Q: What surface of the target does the binder cover?

A: The target is an ABM domain-containing protein, and the site is mostly helical, with a few loop residues. It mixes nonpolar side chains, including methionine, leucine, alanine and proline, with polar and charged ones. The minibinder has two helices. Structures and outcomes alike are computed, not measured, with each substitution judged by how a model rates the predicted interface.

Q: The target sequence is: MITEVVQVDIKPGQEKDFEQAVEMAQSIFKRSKGWKSLEIHRSIEKPSRYRLFIKWETLESHTVDFREGPNFTEWRALVGPYFAAPPEVEHMTAIGKF

The starting binder is: SVSAPLLGLSRREQRQMIAWRKKSIRKIRRAMRETKAEIRRLKRAVADGSAPDADATRREIRFYQRLYRQYQQDARVLKRLVREN

Predicted starting complex, target first:
């Protein structure tokens, strides 16, 4: 299992619409092979900044199966217009839970 | 292609998703207009010599041209999904 970490900056004033778009997009993720969970966090210090923590069974579940498939296209279409800048994406493995 | 992505939603939830897709199409069209305007501005800056780094500006133009095509594709996908419901 891996964690996709996405940082996005949202166009000022569009934050609630973006949050609703992510909520509506959950059906896209639920149909995506290897998807496990999604959490969305809003920065306290930078209120237009968000981080999404998306759990995938494997790296390839995200980078191949989702990213190269039709579900990514719909996801991008729903959320992409809200971005003030290109998102930053990183993949991480859990090394401990204390 | 997959069955309608709204399968298993209530009638209210289906209407909300359709309305959201239509709202997203409007946002994409606005973003497309803004992107085209930016491309025109950058092209003028290269043509009249006011761009400080013409090669960097040409790379930026190509980036926005790709983004415009991506928006077109995304709008087509959403329009198809609205029609199929």
């Amino acid at each position: 299992m891996i964690t996709e970490v996405v940082q996005v900056d949202i166009k000022p004033g569009q934050e609630k619409d973006f949050e609703q778009a992510v909520e509506m997009a959950q059906s896209i993720f639920k149909r995506s092979k290897g998807w496990k969970s999604l959490e969305i966090h809003r920065s306290i210090e930078k209120p237009s900044r968000y981080r999404l923590f998306i759990k995938w069974e494997t790296l390839e579940s995200h980078t191949v199966d989702f990213r190269e498939g039709p579900n990514f296209t719909e996801w991008r279409a729903l959320v992409g217009p809200y971005f003030a800048a290109p998102p930053e994406v990183e993949h991480m493995t859990a090394i401990g839970k204390f | 292609s997959v069955s309608a992505p709204l399968l298993g939603l209530s009638r209210r939830e289906q209407r909300q998703m359709i309305a959201w897709r239509k709202k997203s199409i409007r946002k994409i069209r606005r973003a497309m207009r803004e992107t085209k305007a930016e491309i025109r501005r950058l092209k003028r800056a290269v043509a009249d010599g006011s761009a400080p780094d013409a090669d960097a500006t040409r790379r930026e133009i190509r980036f926005y041209q790709r983004l415009y095509r991506q928006y077109q594709q995304d709008a087509r996908v959403l329009k198809r999904l609205v029609r199929e419901n």

What happens when binder Gln16 goes to Met?

A: The substitution is predicted to be neutral. The starting design has no reliable placement on the target, so there are no earlier contacts to compare. Met16, in the first helix, rests against target Met24, a reasonable nonpolar pairing, but the start remains the running best.

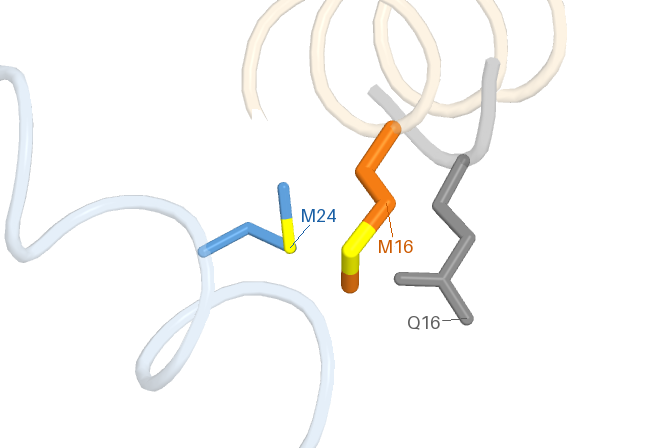
Binder Gln16 to Met beside target Met24, with the old side chain gray, the new one orange and the target's residues blue. Only one of the repeated predictions is pictured each time, with dashes for its possible hydrogen bonds; a bond that most other predictions lack is treated as absent in the text.

Q: And Lys23 to Leu, in the same helix?

A: This mutant underperforms in silico and is dropped. A positive charge gives way to a hydrophobic group, but neither version docks convincingly, so contacts cannot explain the decline.

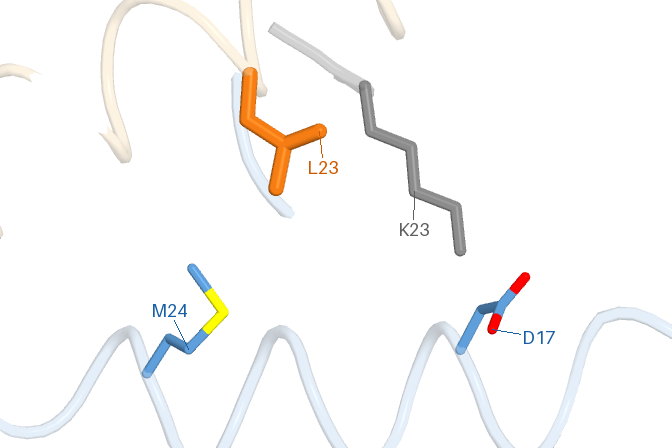
Binder Lys23 to Leu, with target Asp17 and Met24.

Q: What about Lys23 to His?

A: Predicted affinity is about unchanged. The modelled histidine only grazes target Tyr82, and the running best keeps its lysine.

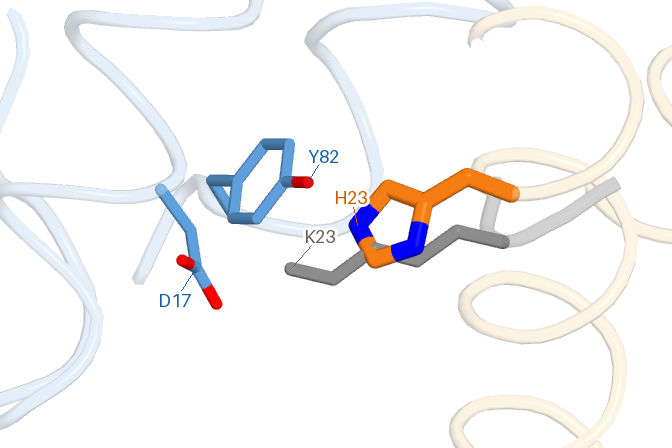
Binder Lys23 to His, with target Asp17 and Tyr82.

Q: How does Glu13 to Leu fare?

A: It performs much like the start in silico and is not kept. With or without this negative charge in the first helix, the binder's position on the target is uncertain.

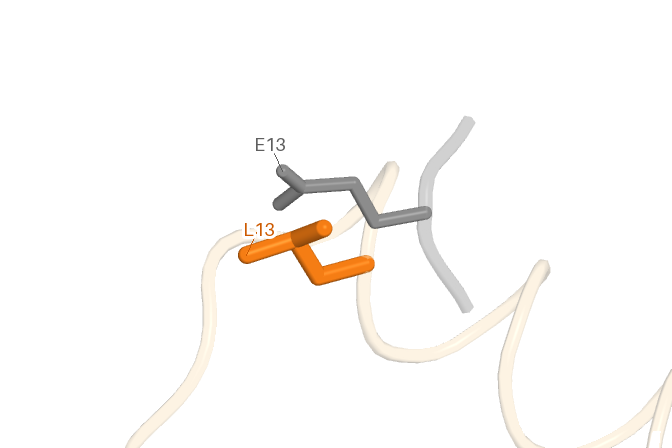
Binder Glu13 to Leu, with no target residue near enough to draw.

Q: In the binder's second helix, what does Leu81 to Lys do?

A: It is predicted neither to stabilize nor to destabilize the complex. Trading a nonpolar side chain for a charged one leaves the binding mode unresolved, and leucine stays.

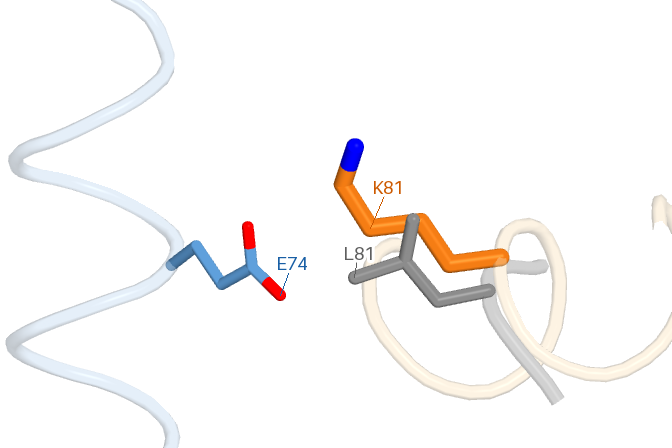
Binder Leu81 to Lys, with target Glu74.

Q: What about Lys27 to Ala, in the first helix?

A: Predicted affinity increases greatly, and this mutant becomes the running best. Where the lysine version has no dependable placement, Ala27 nestles against target Pro81 and Tyr82. A methyl group suits those two rings, and alanine also favors a helix. The likely inference is that a long, charged side chain here keeps the surfaces from closing together.

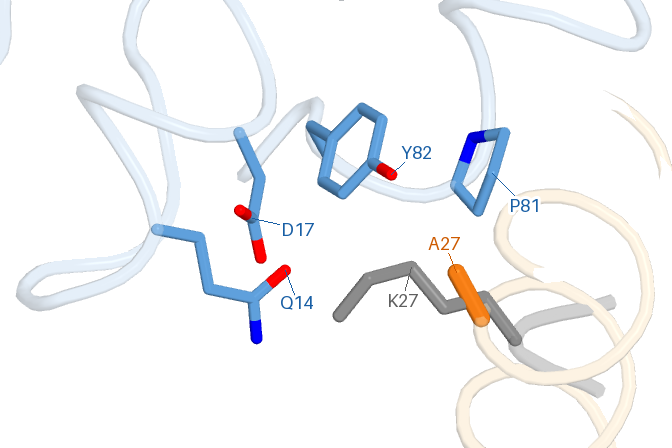
Binder Lys27 to Ala, with target Gln14, Asp17, Pro81 and Tyr82.

Q: With Ala27 carried forward, what comes of Arg21 to Trp?

A: The mutant is predicted to bind better and takes over as the running best. Arg21, in the first helix, forms a salt bridge with target Glu74, whereas tryptophan just brushes target Glu74 and Leu78. Meanwhile binder Pro5 gains a contact with Glu74 and binder Leu81 loses one. The bulky ring may encourage a better overall fit, but such light contacts do not clearly explain the gain.

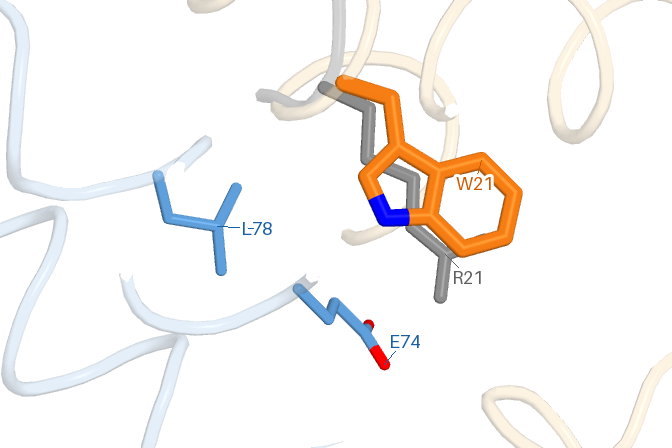
Binder Arg21 to Trp, with target Glu74 and Leu78.

Q: And Phe63 to Ile, in the second helix?

A: That is predicted to be strongly deleterious, so phenylalanine stays. Its ring lies against target Pro86, while isoleucine makes no lasting contact with the target. The lost contact need not be the whole cause: isoleucine branches right next to the backbone, a shape that may sit poorly in this helix.

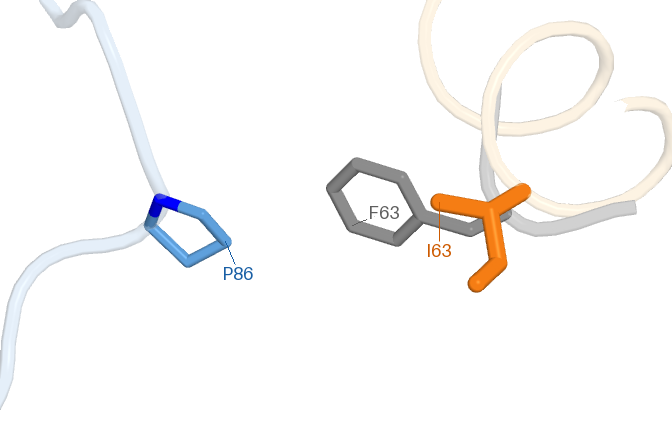
Binder Phe63 to Ile, with target Pro86.

Q: What does Leu9 to Asp do, in the loop before the first helix?

A: Predicted affinity decreases, and the substitution is discarded. Leu9 lightly touches target Ser27; aspartate holds no consistent contact, and binder Pro5 also comes off target Glu74. Perhaps the leucine helps position this loop in a way that a short, charged residue cannot.

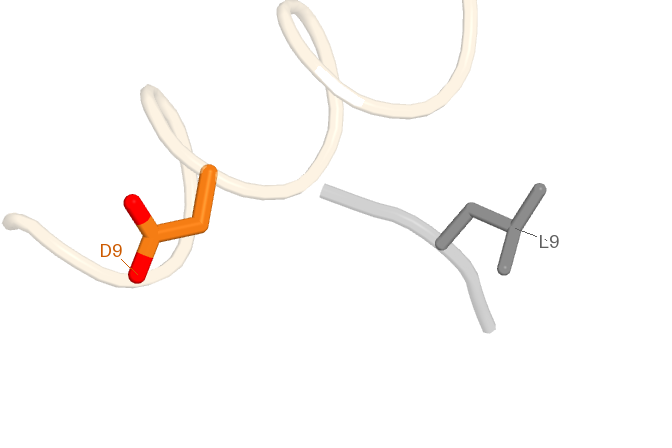
Binder Leu9 to Asp, with the old binder overlaid on the new pose and no target residue near enough to draw.

Q: How about Gln70 to Met?

A: It is predicted to destabilize the complex severely, and glutamine is retained. Both side chains reach from the second helix to lie against target Arg76, so the contacts do not account for the difference. One possibility is that a polar amide makes a better neighbor for charged arginine than methionine does.

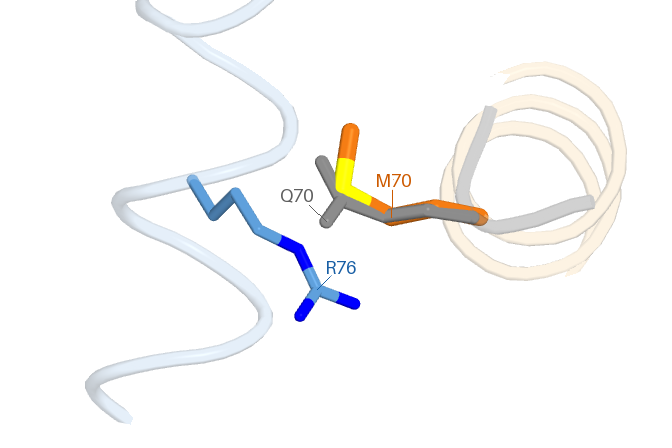
Binder Gln70 to Met, with target Arg76.

Q: What happens with binder Ser24 to Lys?

A: The mutant is predicted to bind far worse and is set aside. Ser24, in the first helix, sits against target Leu78, and with lysine the binder no longer has a credible docked position. There is probably too little room for a long side chain, and leucine offers nothing to offset a buried charge.

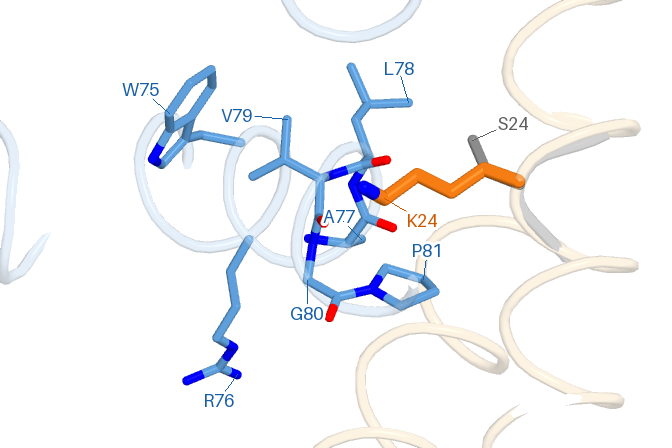
Binder Ser24 to Lys, overlaid on the earlier design's pose, with the target stretch from Trp75 to Pro81.

Q: And Pro52 to Asp?

A: The prediction is neutral, leaving the running best as it is. This position lies in the loop between the binder's helices, and neither residue engages the target consistently, which fits the lack of effect.

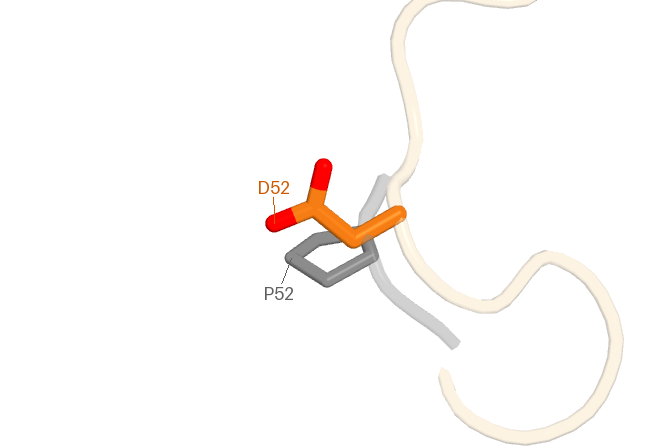
Binder Pro52 to Asp, with no target residue close enough to show.

Q: What is the effect of Tyr71 to Leu?

A: It underperforms by a wide margin in silico, so tyrosine remains. From the second helix, Tyr71 skims target Gly80 and Pro81, and leucine loses that touch. The penalty is large for so faint a contact, suggesting that the ring may also support the binder's own packing.

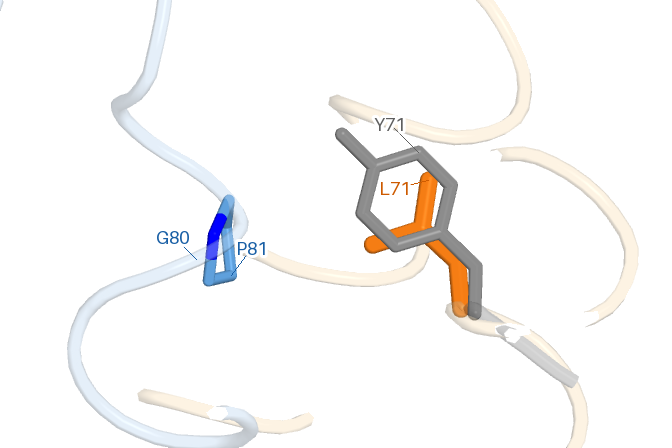
Binder Tyr71 to Leu, with target Gly80 and Pro81.

Q: What about binder Trp20 to Met, in the first helix?

A: This substitution is predicted to be beneficial, and it joins Ala27 and Trp21 in the running best. Trp20 covers target Gln20, Ala21 and Met24. Methionine keeps the nonpolar contacts with Ala21 and Met24, while target Gln20 now forms a hydrogen bond with binder Lys23. Plausibly, the slimmer, flexible side chain fills the hydrophobic patch and leaves room for that polar pairing.

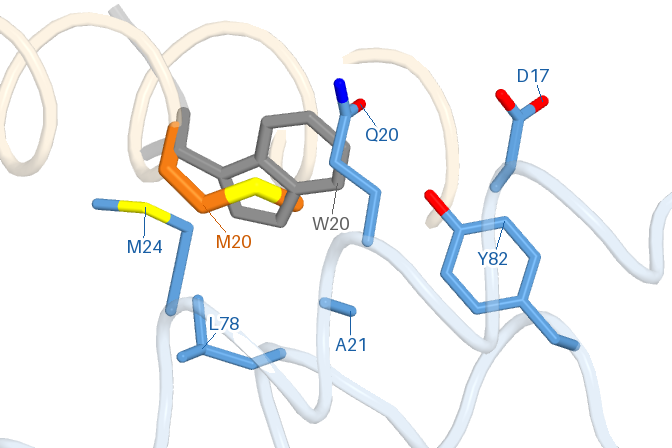
Binder Trp20 to Met, with target Asp17, Gln20, Ala21, Met24, Leu78 and Tyr82.

Q: How does Trp21 to Glu compare with that design?

A: Predicted affinity decreases sharply, and tryptophan is kept. Glutamate retains a glancing contact with target Leu78 but not with target Glu74. Repulsion between the two acids is a reasonable inference, since neither arginine nor tryptophan would face it.

The interface also shifts. Binder Pro5, Ile28 and Ala31 lose their contacts with target Glu74, Ala77 and Pro81, respectively. Binder Met20 now meets target Tyr82, and binder Ser24 hydrogen-bonds to that tyrosine and to the backbone of target Leu78, but these additions evidently do not compensate.

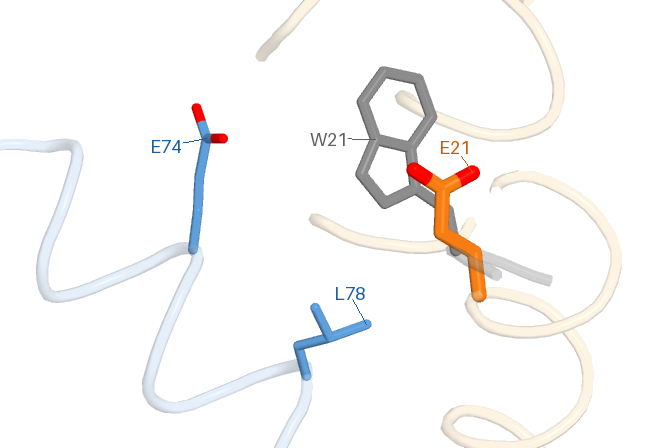
Binder Trp21 to Glu, with target Glu74 and Leu78.

Q: And Tyr71 to Lys?

A: It is predicted to destabilize the complex and is not adopted. The light contact with target Gly80 and Pro81 disappears, and binder Ile28, Ala31 and Phe63 separate from target Ala77, Pro81 and Pro86, respectively. Binder Met20 and Ser24 gain the same contacts as in the Glu21 mutant. Since both leucine and lysine fall short here, the aromatic ring may help keep the helices seated.

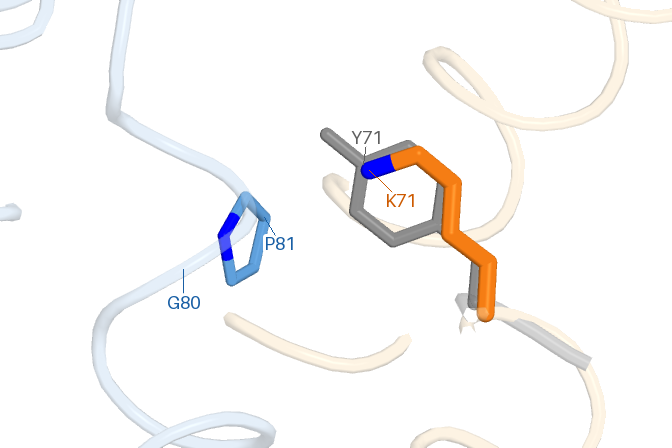
Binder Tyr71 to Lys, with target Gly80 and Pro81.

Q: What does Phe63 to Leu give?

A: This mutant is predicted to bind about as well as the running best, which keeps Phe63. Leucine gives up the contact with target Pro86, and binder Ile28 leaves target Ala77. Binder Met20 again reaches target Tyr82, and binder Ser24 hydrogen-bonds to target Tyr82 and the Leu78 backbone. Because leucine and isoleucine both lose Pro86, the isoleucine penalty more likely reflects its shape or weaker preference for helices.

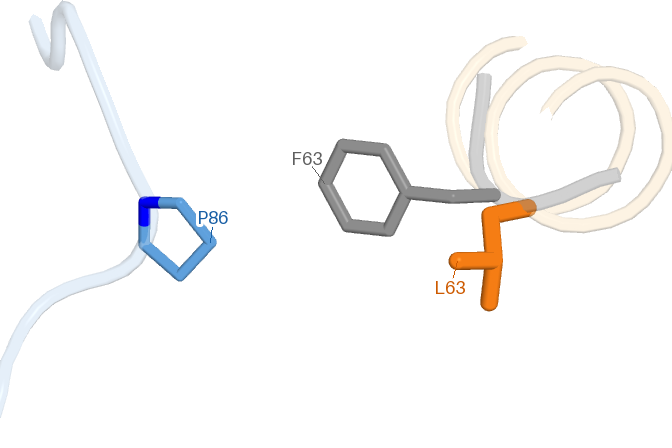
Binder Phe63 to Leu, with target Pro86.

Q: What about binder Val77 to Ala?

A: Predicted affinity holds about steady, and valine stays. Val77, in the second helix, leans on target Thr73, whereas the shorter alanine has no persistent partner on the target. That contact appears dispensable.

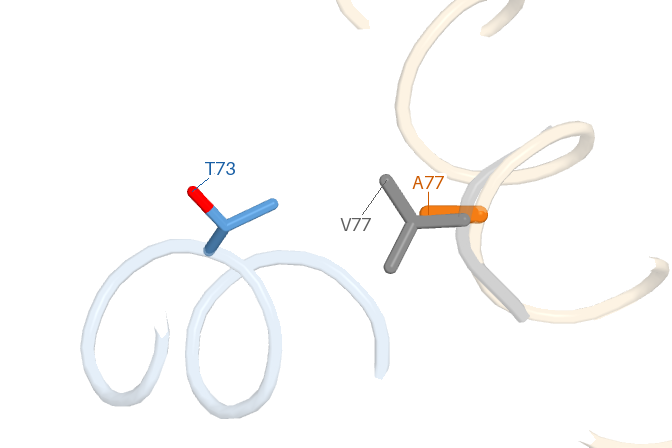
Binder Val77 to Ala, with target Thr73.

Q: Which design ranks best overall?

A: The one combining Lys27 to Ala, Arg21 to Trp and Trp20 to Met. It far outperforms the start in silico, and its interface is predicted with confidence.

Its sequence is: SVSAPLLGLSRREQRQMIAMWKKSIRAIRRAMRETKAEIRRLKRAVADGSAPDADATRREIRFYQRLYRQYQQDARVLKRLVREN

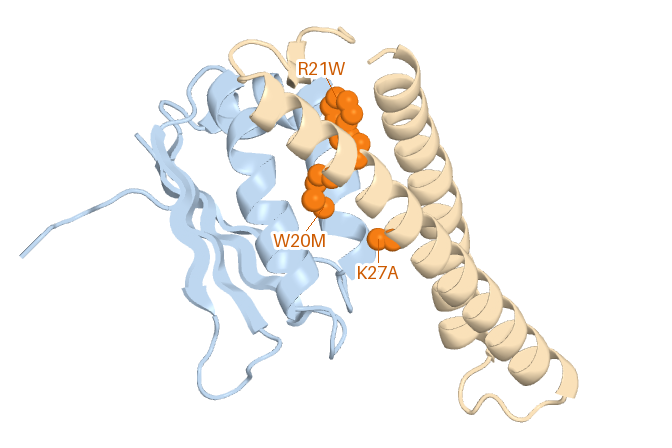
The whole final complex, with the target pale blue, the binder pale orange and the side chains that differ from the start as orange spheres.

Q: So what does this target want from a binder?

A: The predictions favor a first helix that fits closely against target Ala77, Leu78, Pro81 and Tyr82, using small side chains at binder positions 24 and 27, alongside Ile28 and Ala31. Nearby, binder Met17 and Met20 cover the nonpolar patch around target Met24, with methionine preferred to tryptophan at position 20. At binder position 21, tryptophan ranks above both charged residues tried.

Polar pairings surround this core. Binder Lys23, Glu34 and Asp74 form modelled salt bridges with target Asp17, Lys11 and Arg76, respectively, though no mutant isolates what those bridges contribute. On the binder's second helix, the predictions favor polar glutamine at 70, aromatic tyrosine at 71, and phenylalanine or leucine at 63.

The binder residues they disfavor are lysine at 24 or 27, an acid at 9 or 21, isoleucine at 63, methionine at 70, leucine or lysine at 71 and, in the starting design, leucine at 23. Overall, they reward a snug, largely nonpolar center bordered by compatible polar groups.